The surface of this target, a DUF2249 domain-containing protein from Halomicrobium, mixes acidic side chains with small nonpolar patches across helices and strands. A binder has to cover the patches without stripping water from charged groups it cannot pair. The binder here is a nanobody, numbered sequentially along its chain, as is the target. Every structure and binding effect below is computed, and none is measured.

Target sequence: MAATRLDLRDVPPSERHPMIHTAFETLDSGEALEIVNDHEPRPLFYEFQAEVDAFDAESYVCERREEGKYVATLPKQ

Starting nanobody, the first lead: QVQLQESGGGLVQAGGSLRLSCAASGSIFNIEIDGWYRQAPGKQRELLASILPSGSTAYADSVKDRFTISRDNAKNTVYLQINSLKPEDTAVYYCNSRLKEGPRKYTTYWGQGTQVTVSS

Predicted complex (target, then binder):
């Protein structure tokens, strides 16, 4: 399963969540969206868990790759 | 109903550039072109760039220094400038749009695609 990795670090913080929702909604079931952020996106995780029925929260992962680079995987079920 | 038409593809030498266009027709006031994707044979569709109604953009990590998405609201057209092309960029390029049809129901519209072929 190939994941698209969308880099959000140049996106204003207030606009990151809408952009992520748009990208996630176009996924097919079984696909995942990867995002690159400048910090761990905990508010995004809780928002998706609460609002997005197709989000597979149990398979969510976030990895710190280096200072200022976090890669989160949002799987769609 | 929504129809999307991609154009601007073609055969280009490695290192070259193309400008792809996506035009939407139908209920234009309600139509937001969301972004650009590509799909090479035997591979999954890959998101390249997104654009919000506000004008904010984001790019796939793999292309962010070479690709630029933009919008011309007067023409209801979204563009993808693709520079420094490599043979690995060879694919059919698609734009997409979403239309909300109900409380939690969206329909995704795709264009027919435009072929980009990069020769070495």
């Amino acid at each position: 399963m190939a994941a698209t990795r969308l880099d959000l670090r140049d996106v204003p913080p207030s606009e990151r969540h809408p952009m992520i929702h748009t990208a996630f909604e176009t996924l097919d079931s079984g696909e995942a969206l990867e995002i690159v952020n400048d910090h761990e996106p905990r508010p995004l995780f809780y928002e998706f868990q609460a609002e997005v029925d197709a989000f597979d929260a149990e398979s969510y992962v976030c990895e710190r790759r280096e200072e200022g680079k976090y890669v989160a995987t949002l799987p769609k079920q | 109903q929504v129809q999307l038409q991609e154009s601007g593809g073609g055969l280009v030498q490695a290192g070259g550039s193309l400008r792809l266009s996506c035009a939407a027709s139908g209920s234009i006031f309600n139509i937001e072109i969301d972004g650009w994707y590509r799909q090479a044979p035997g591979k999954q569709r890959e998101l390249l760039a997104s654009i919000l109604p506000s004008g904010s953009t984001a790019y796939a990590d793999s292309v962010k220094d070479r690709f630029t998405i933009s919008r011309d609201n007067a023409k209801n057209t979204v563009y993808l400038q693709i520079n420094s092309l490599k043979p690995e960029d060879t694919a059919v390029y698609y734009c997409n749009s979403r239309l909300k049809e109900g409380p939690r129901k969206y329909t995704t519209y795709w264009g027919q695609g435009t072929q980009v072929t990069v020769s070495s």

## Round 1

Problem: What do the CDR2 mutations S56T and Y59F do to the starting design?

Solution: Predicted binding is about the same, and neither is kept. Threonine preserves the hydroxyl's hydrogen bond to target E15 and adds some packing. Position 59 bonds to target D7 backbone to backbone, which phenylalanine does equally well.

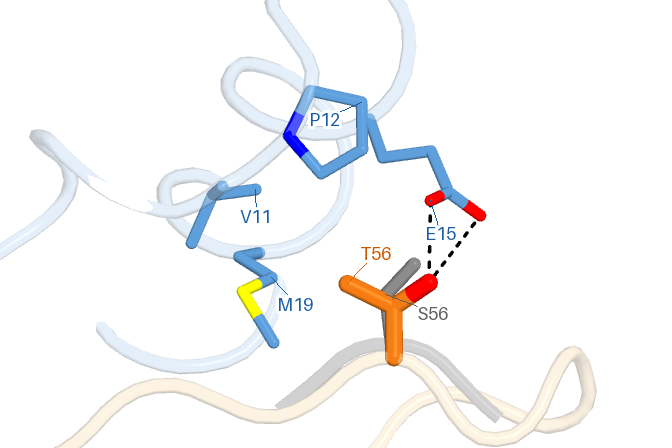
S56T near target V11, P12, E15 and M19, with the old side chain gray, the new one orange and target residues blue. Here and below, any dashes link polar atoms that lie close in one sampled model; the discussion ignores those that don't recur across predictions.

## Round 2

Problem: How does the nanobody fare with S56Y in CDR2 and R98L in CDR3?

Solution: The modelled interaction gets much weaker, and no reliable pose emerges. S56 hydrogen-bonded to target E15, while R98 hydrogen-bonded to T22 and formed a salt bridge with E25. Tyrosine may be too long to replace serine, and leucine offers no polar group, but their effects cannot be separated.

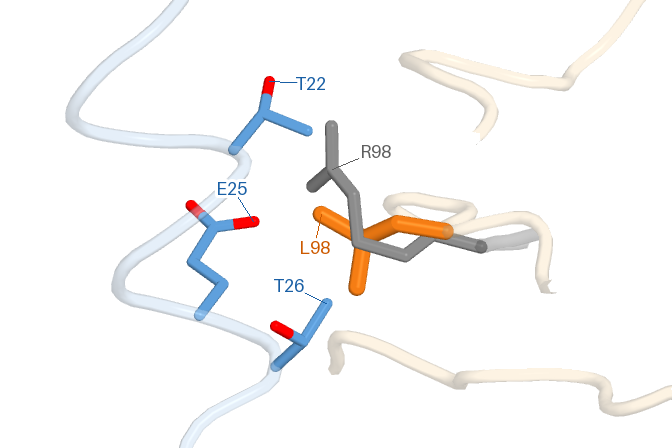
R98L laid onto the earlier pose, with target T22, E25 and T26.

## Round 3

Problem: What follows from S54L and Y59D, both in CDR2?

Solution: The pair is predicted to diminish binding sharply, leaving the pose uncertain. Leucine cannot supply the hydrogen bond that S54 gave target E15, and aspartate would bring negative charge near target D7. Either could be responsible.

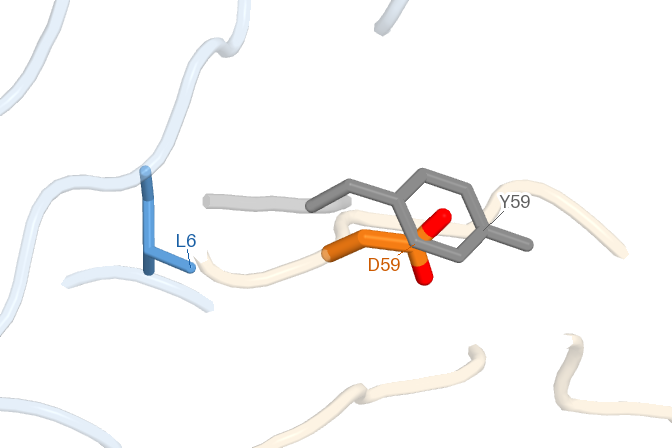
Y59D beside target L6.

## Round 4

Problem: What happens with I28T in CDR1 and R98V in CDR3?

Solution: The modelled interaction gets stronger, and this becomes the current lead. Position 28 has no lasting target contact in either form. V98 gives up arginine's hydrogen bond and salt bridge and simply rests against target T22. The bridge to E25 is therefore dispensable, though the gain belongs to the pair.

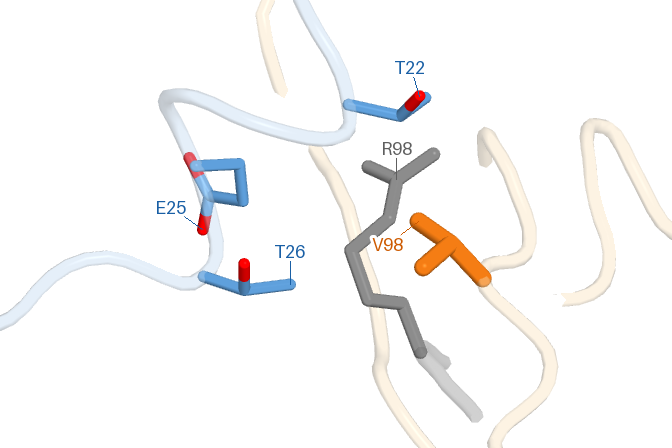
R98V with target T22, E25 and T26.

## Round 5

Problem: How do N96Y and V98T in CDR3 compare with the current lead?

Solution: They are predicted to diminish binding and are dropped. Y96 presses on target T26, which asparagine only grazed, and T98 reaches E25 as well as T22. Framework R45 also gains salt bridges to target D28 and E31. These added contacts do not explain the loss.

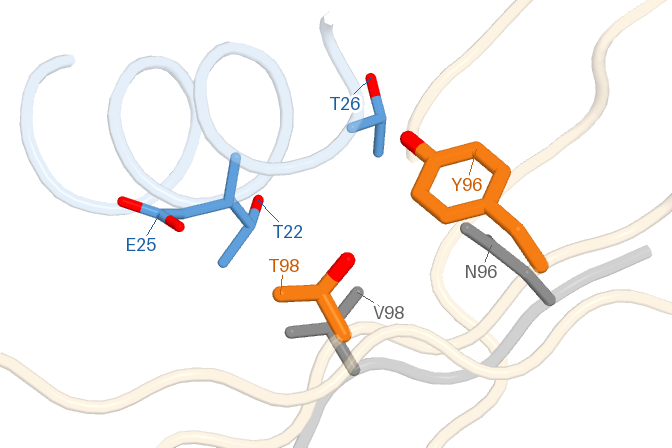
V98T and N96Y with target T22, E25 and T26.

## Round 6

Problem: What if Y59D in CDR2 is combined with V98P in CDR3?

Solution: Predicted binding falls steeply, with no dependable pose. Proline may distort the backbone where valine met target T22, and aspartate may repel target D7. Y59D has now appeared in two large losses, but never alone.

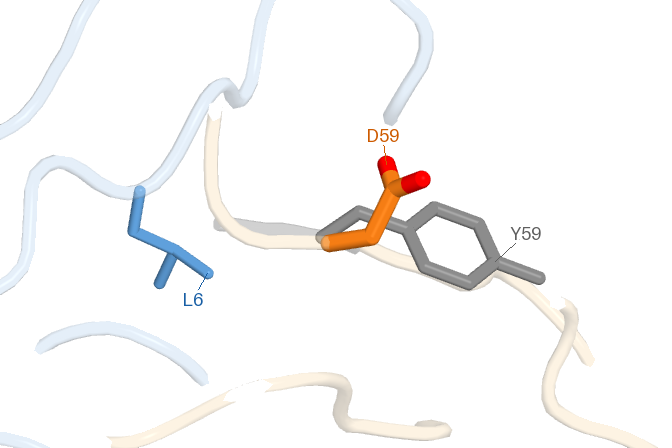
Y59D laid onto the earlier pose, beside target L6.

## Round 7

Problem: What does P103R in CDR3 do by itself?

Solution: The modelled interaction holds level, so proline stays. Arginine forms a salt bridge with target E51 where proline had no stable contact. The cost of ordering and partly dehydrating a long side chain may cancel that attraction.

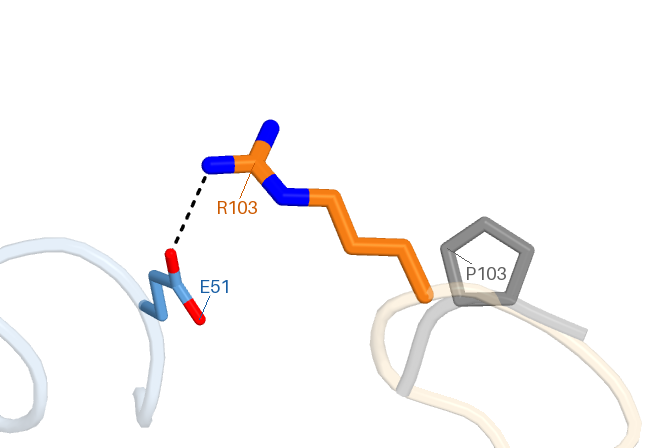
P103R with target E51.

## Round 8

Problem: How does CDR2 respond to S54D and A58I?

Solution: The modelled interaction gets far weaker, and the nanobody cannot be placed with confidence. Aspartate would confront target E15 with a like charge where serine donated a hydrogen bond. Isoleucine may crowd target L6 and M19, which alanine's methyl group contacted. Both explanations are plausible.

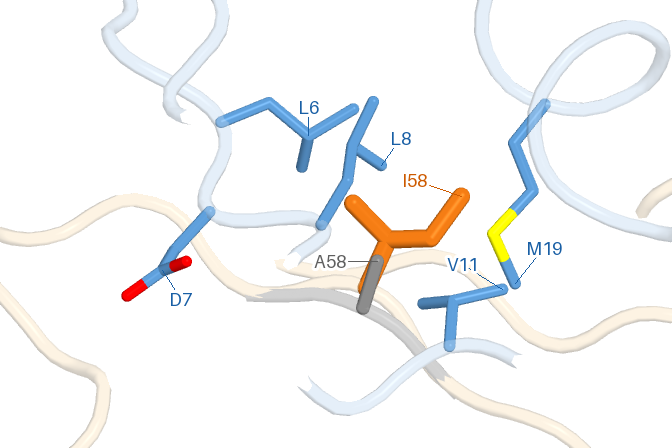
A58I laid onto the earlier pose, with target L6, D7, L8, V11 and M19.

## Round 9

Problem: What is the effect of Y59F alone in CDR2?

Solution: Predicted binding is essentially unchanged, and the current lead stands. The backbone hydrogen bond to target D7 persists, suggesting that this tyrosine's hydroxyl contributes little.

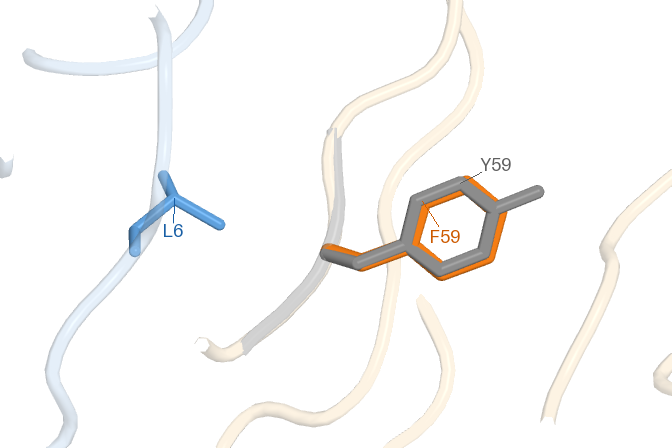
Y59F beside target L6.

## Round 10

Problem: What comes of L52F in CDR2 together with Y106A in CDR3?

Solution: They are predicted to diminish binding greatly, and no trustworthy pose remains. L52 lay against target E15 and M19, where a rigid ring may not fit. Alanine also removes the ring that covered target T22 and E25, so this round cannot assign the loss.

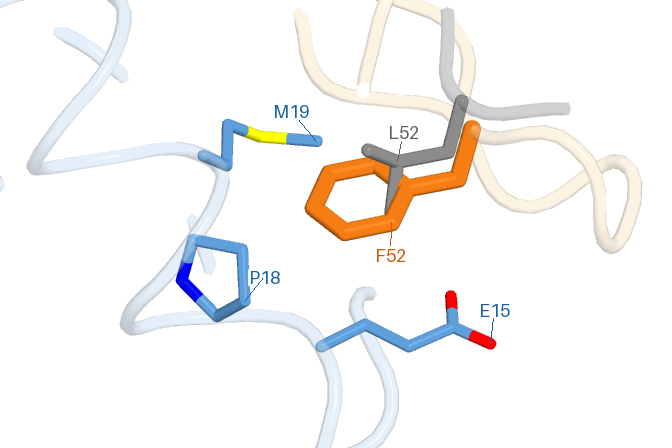
L52F with target E15, P18 and M19.

## Round 11

Problem: And if Y106A is paired with I33V in CDR1?

Solution: The modelled interaction stays about as strong, and neither mutation is adopted. A106 only brushes target E25, while position 33 keeps T22 and trades M19 for P18. Elsewhere, binder E32, Q44 and S50 gain contacts with target P18, E31 and M19, respectively, and binder L47 loses T4. This rearrangement may offset the missing ring. Tolerance of Y106A here casts suspicion on L52F in round 10.

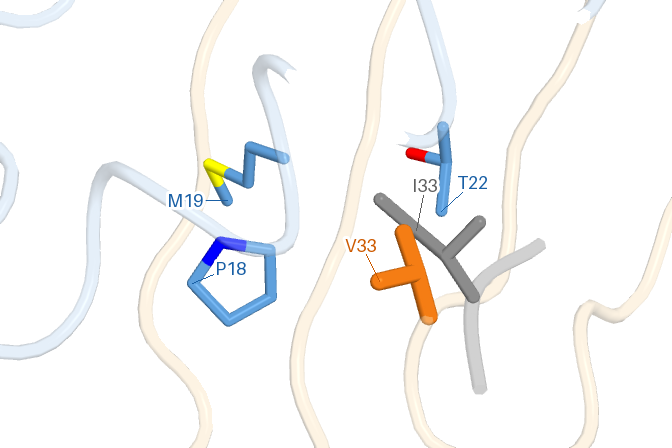
I33V with target P18, M19 and T22.

## Round 12

Problem: What does Y106F alone do in CDR3?

Solution: The modelled interaction gets much weaker. The ring still meets target E25 but loses T22. No hydrogen bond to the target accounts for the hydroxyl's importance, and alanine was tolerated alongside I33V, so the contacts leave the size of this loss unexplained.

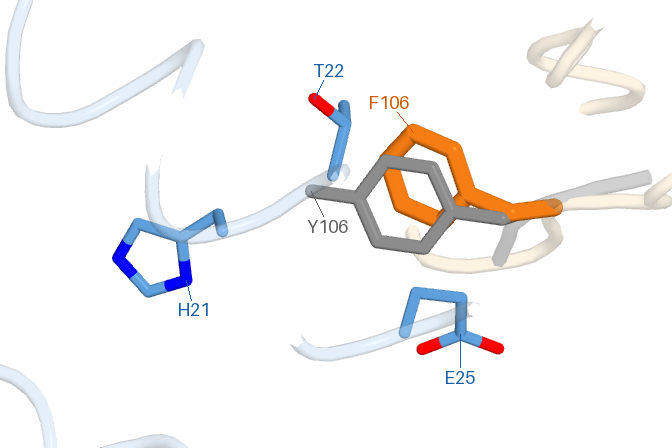
Y106F with target H21, T22 and E25.

## Round 13

Problem: What happens when CDR2 carries only A58S?

Solution: This mutation is predicted to diminish binding severely, with no well-defined pose. Alanine sat against target L6 and M19. Serine probably pays to bury a hydroxyl among nonpolar groups that cannot replace its water partners.

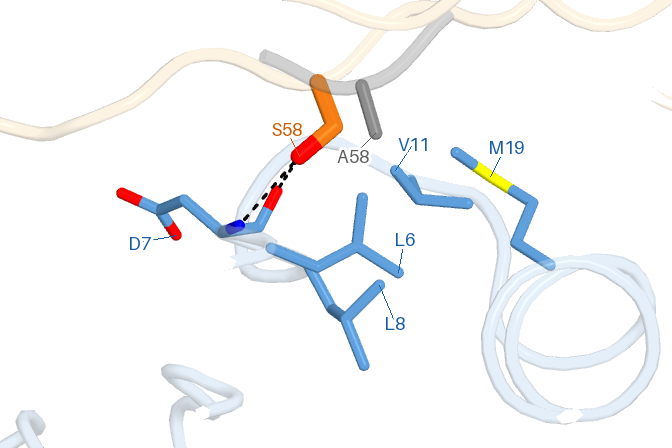
A58S with target L6, D7, L8, V11 and M19.

## Round 14

Problem: How does S54G in CDR2 affect the current lead?

Solution: Predicted binding drops substantially. Glycine loses the hydrogen bond to target E15 and makes no lasting contact in its place. It may also loosen the loop, but the simplest inference, consistent with the leucine and aspartate variants, is that E15 needs this hydroxyl.

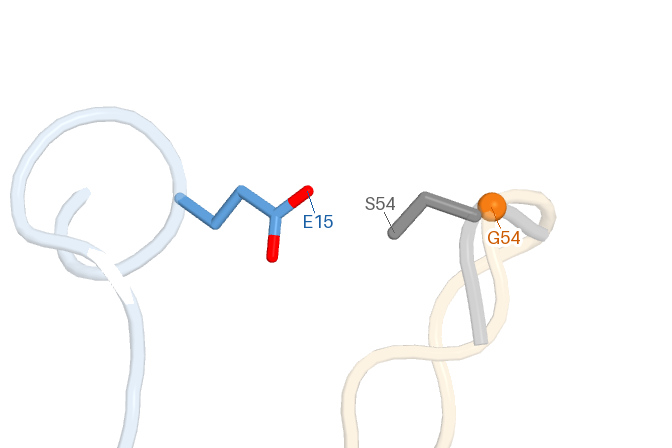
S54G with target E15.

## Round 15

Problem: What is the result of R104S in CDR3?

Solution: It is predicted to boost binding and joins the current lead. Arginine lay against target E51 and hydrogen-bonded to its backbone, without a salt bridge. Serine keeps the bond and sheds the packing, perhaps because a short side chain can make that bond at less cost in flexibility.

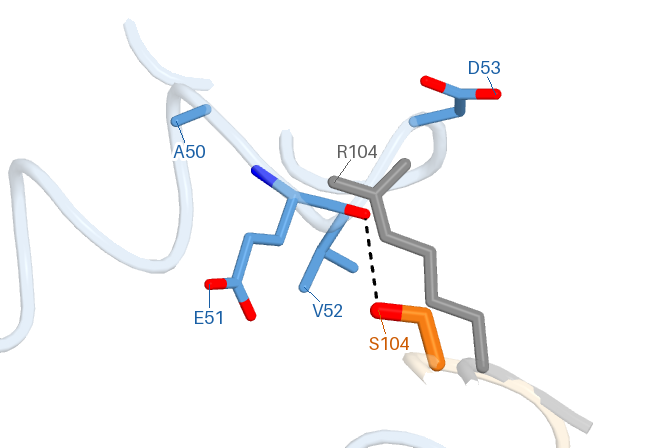
R104S with target A50, E51, V52 and D53.

## Round 16

Problem: What do T57A in CDR2 and V98S in CDR3 do together?

Solution: The modelled interaction gets stronger, and both are carried forward. Position 57 only skims target V11 and M19 before and after, and S98 touches T22 more lightly than valine did. Binder S104 moves its hydrogen bond from the backbone of target E51 to the side chain and packs there, Y106 gains target P18, and K64 loses its packing on D7. Smaller residues may let the loops settle, although neither mutation can be credited alone.

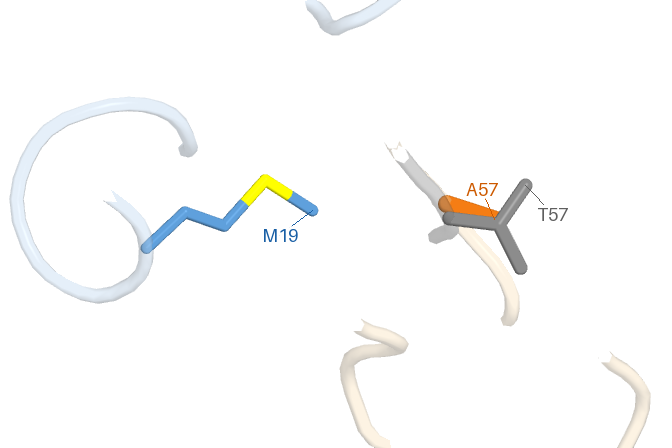
T57A beside target M19.

## Round 17

Problem: How do E101V and P103R in CDR3 compare with the current lead?

Solution: Predicted binding barely moves, and neither is kept. Position 101 has no stable target contact either way. R103 packs against target E51, which proline only grazed, and forms a salt bridge, again without a net benefit.

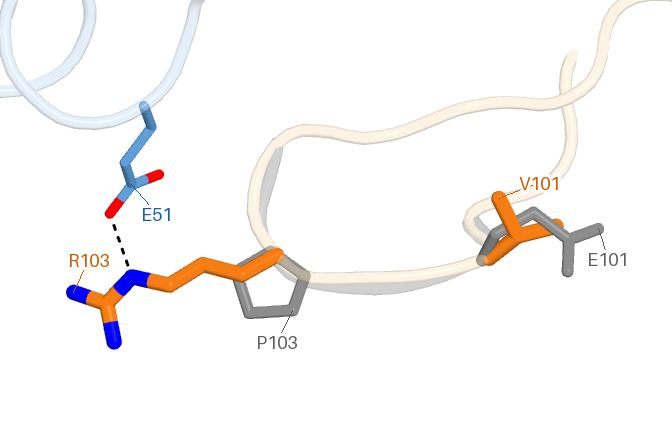
P103R and E101V with target E51.

## What this target favors

The best design is the lead from round 16, carrying I28T, T57A, R98S and R104S relative to the start. It has a confidently modelled interface and is predicted to bind far more strongly than the starting nanobody.

Final sequence: QVQLQESGGGLVQAGGSLRLSCAASGSTFNIEIDGWYRQAPGKQRELLASILPSGSAAYADSVKDRFTISRDNAKNTVYLQINSLKPEDTAVYYCNSSLKEGPSKYTTYWGQGTQVTVSS

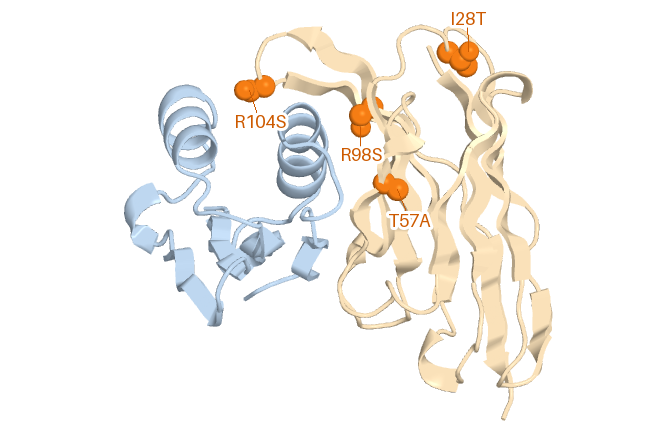
The final complex, with the target pale blue, the binder pale orange and side chains that differ from the start as orange spheres.

The predictions favor a closely fitted CDR2: hydroxyls at 54 and 56 for target E15, leucine at 52 against E15 and M19, and a small nonpolar alanine at 58 against L6 and M19. Position 59 bonds to D7 through its backbone and accepts either tyrosine or phenylalanine. Framework residues complete the interface, although they were never varied: L47, D61 and K64 meet target T4 through D7, Y37, R45 and W110 meet T26, and Q44 meets E31.

Along the target helix from P18 to E25, the models favor I33 and Y106, with a small residue at 98. Near E51 they prefer serine to arginine at 104, and an extra salt bridge from 103 brings no predicted gain. They argue against removing the hydroxyl at 54, adding one at 58, or placing phenylalanine at 106. Bulkier residues at 52, 56, 58 and 96, aspartate at 59 and proline at 98 also look unfavorable, though each was tested only alongside another mutation.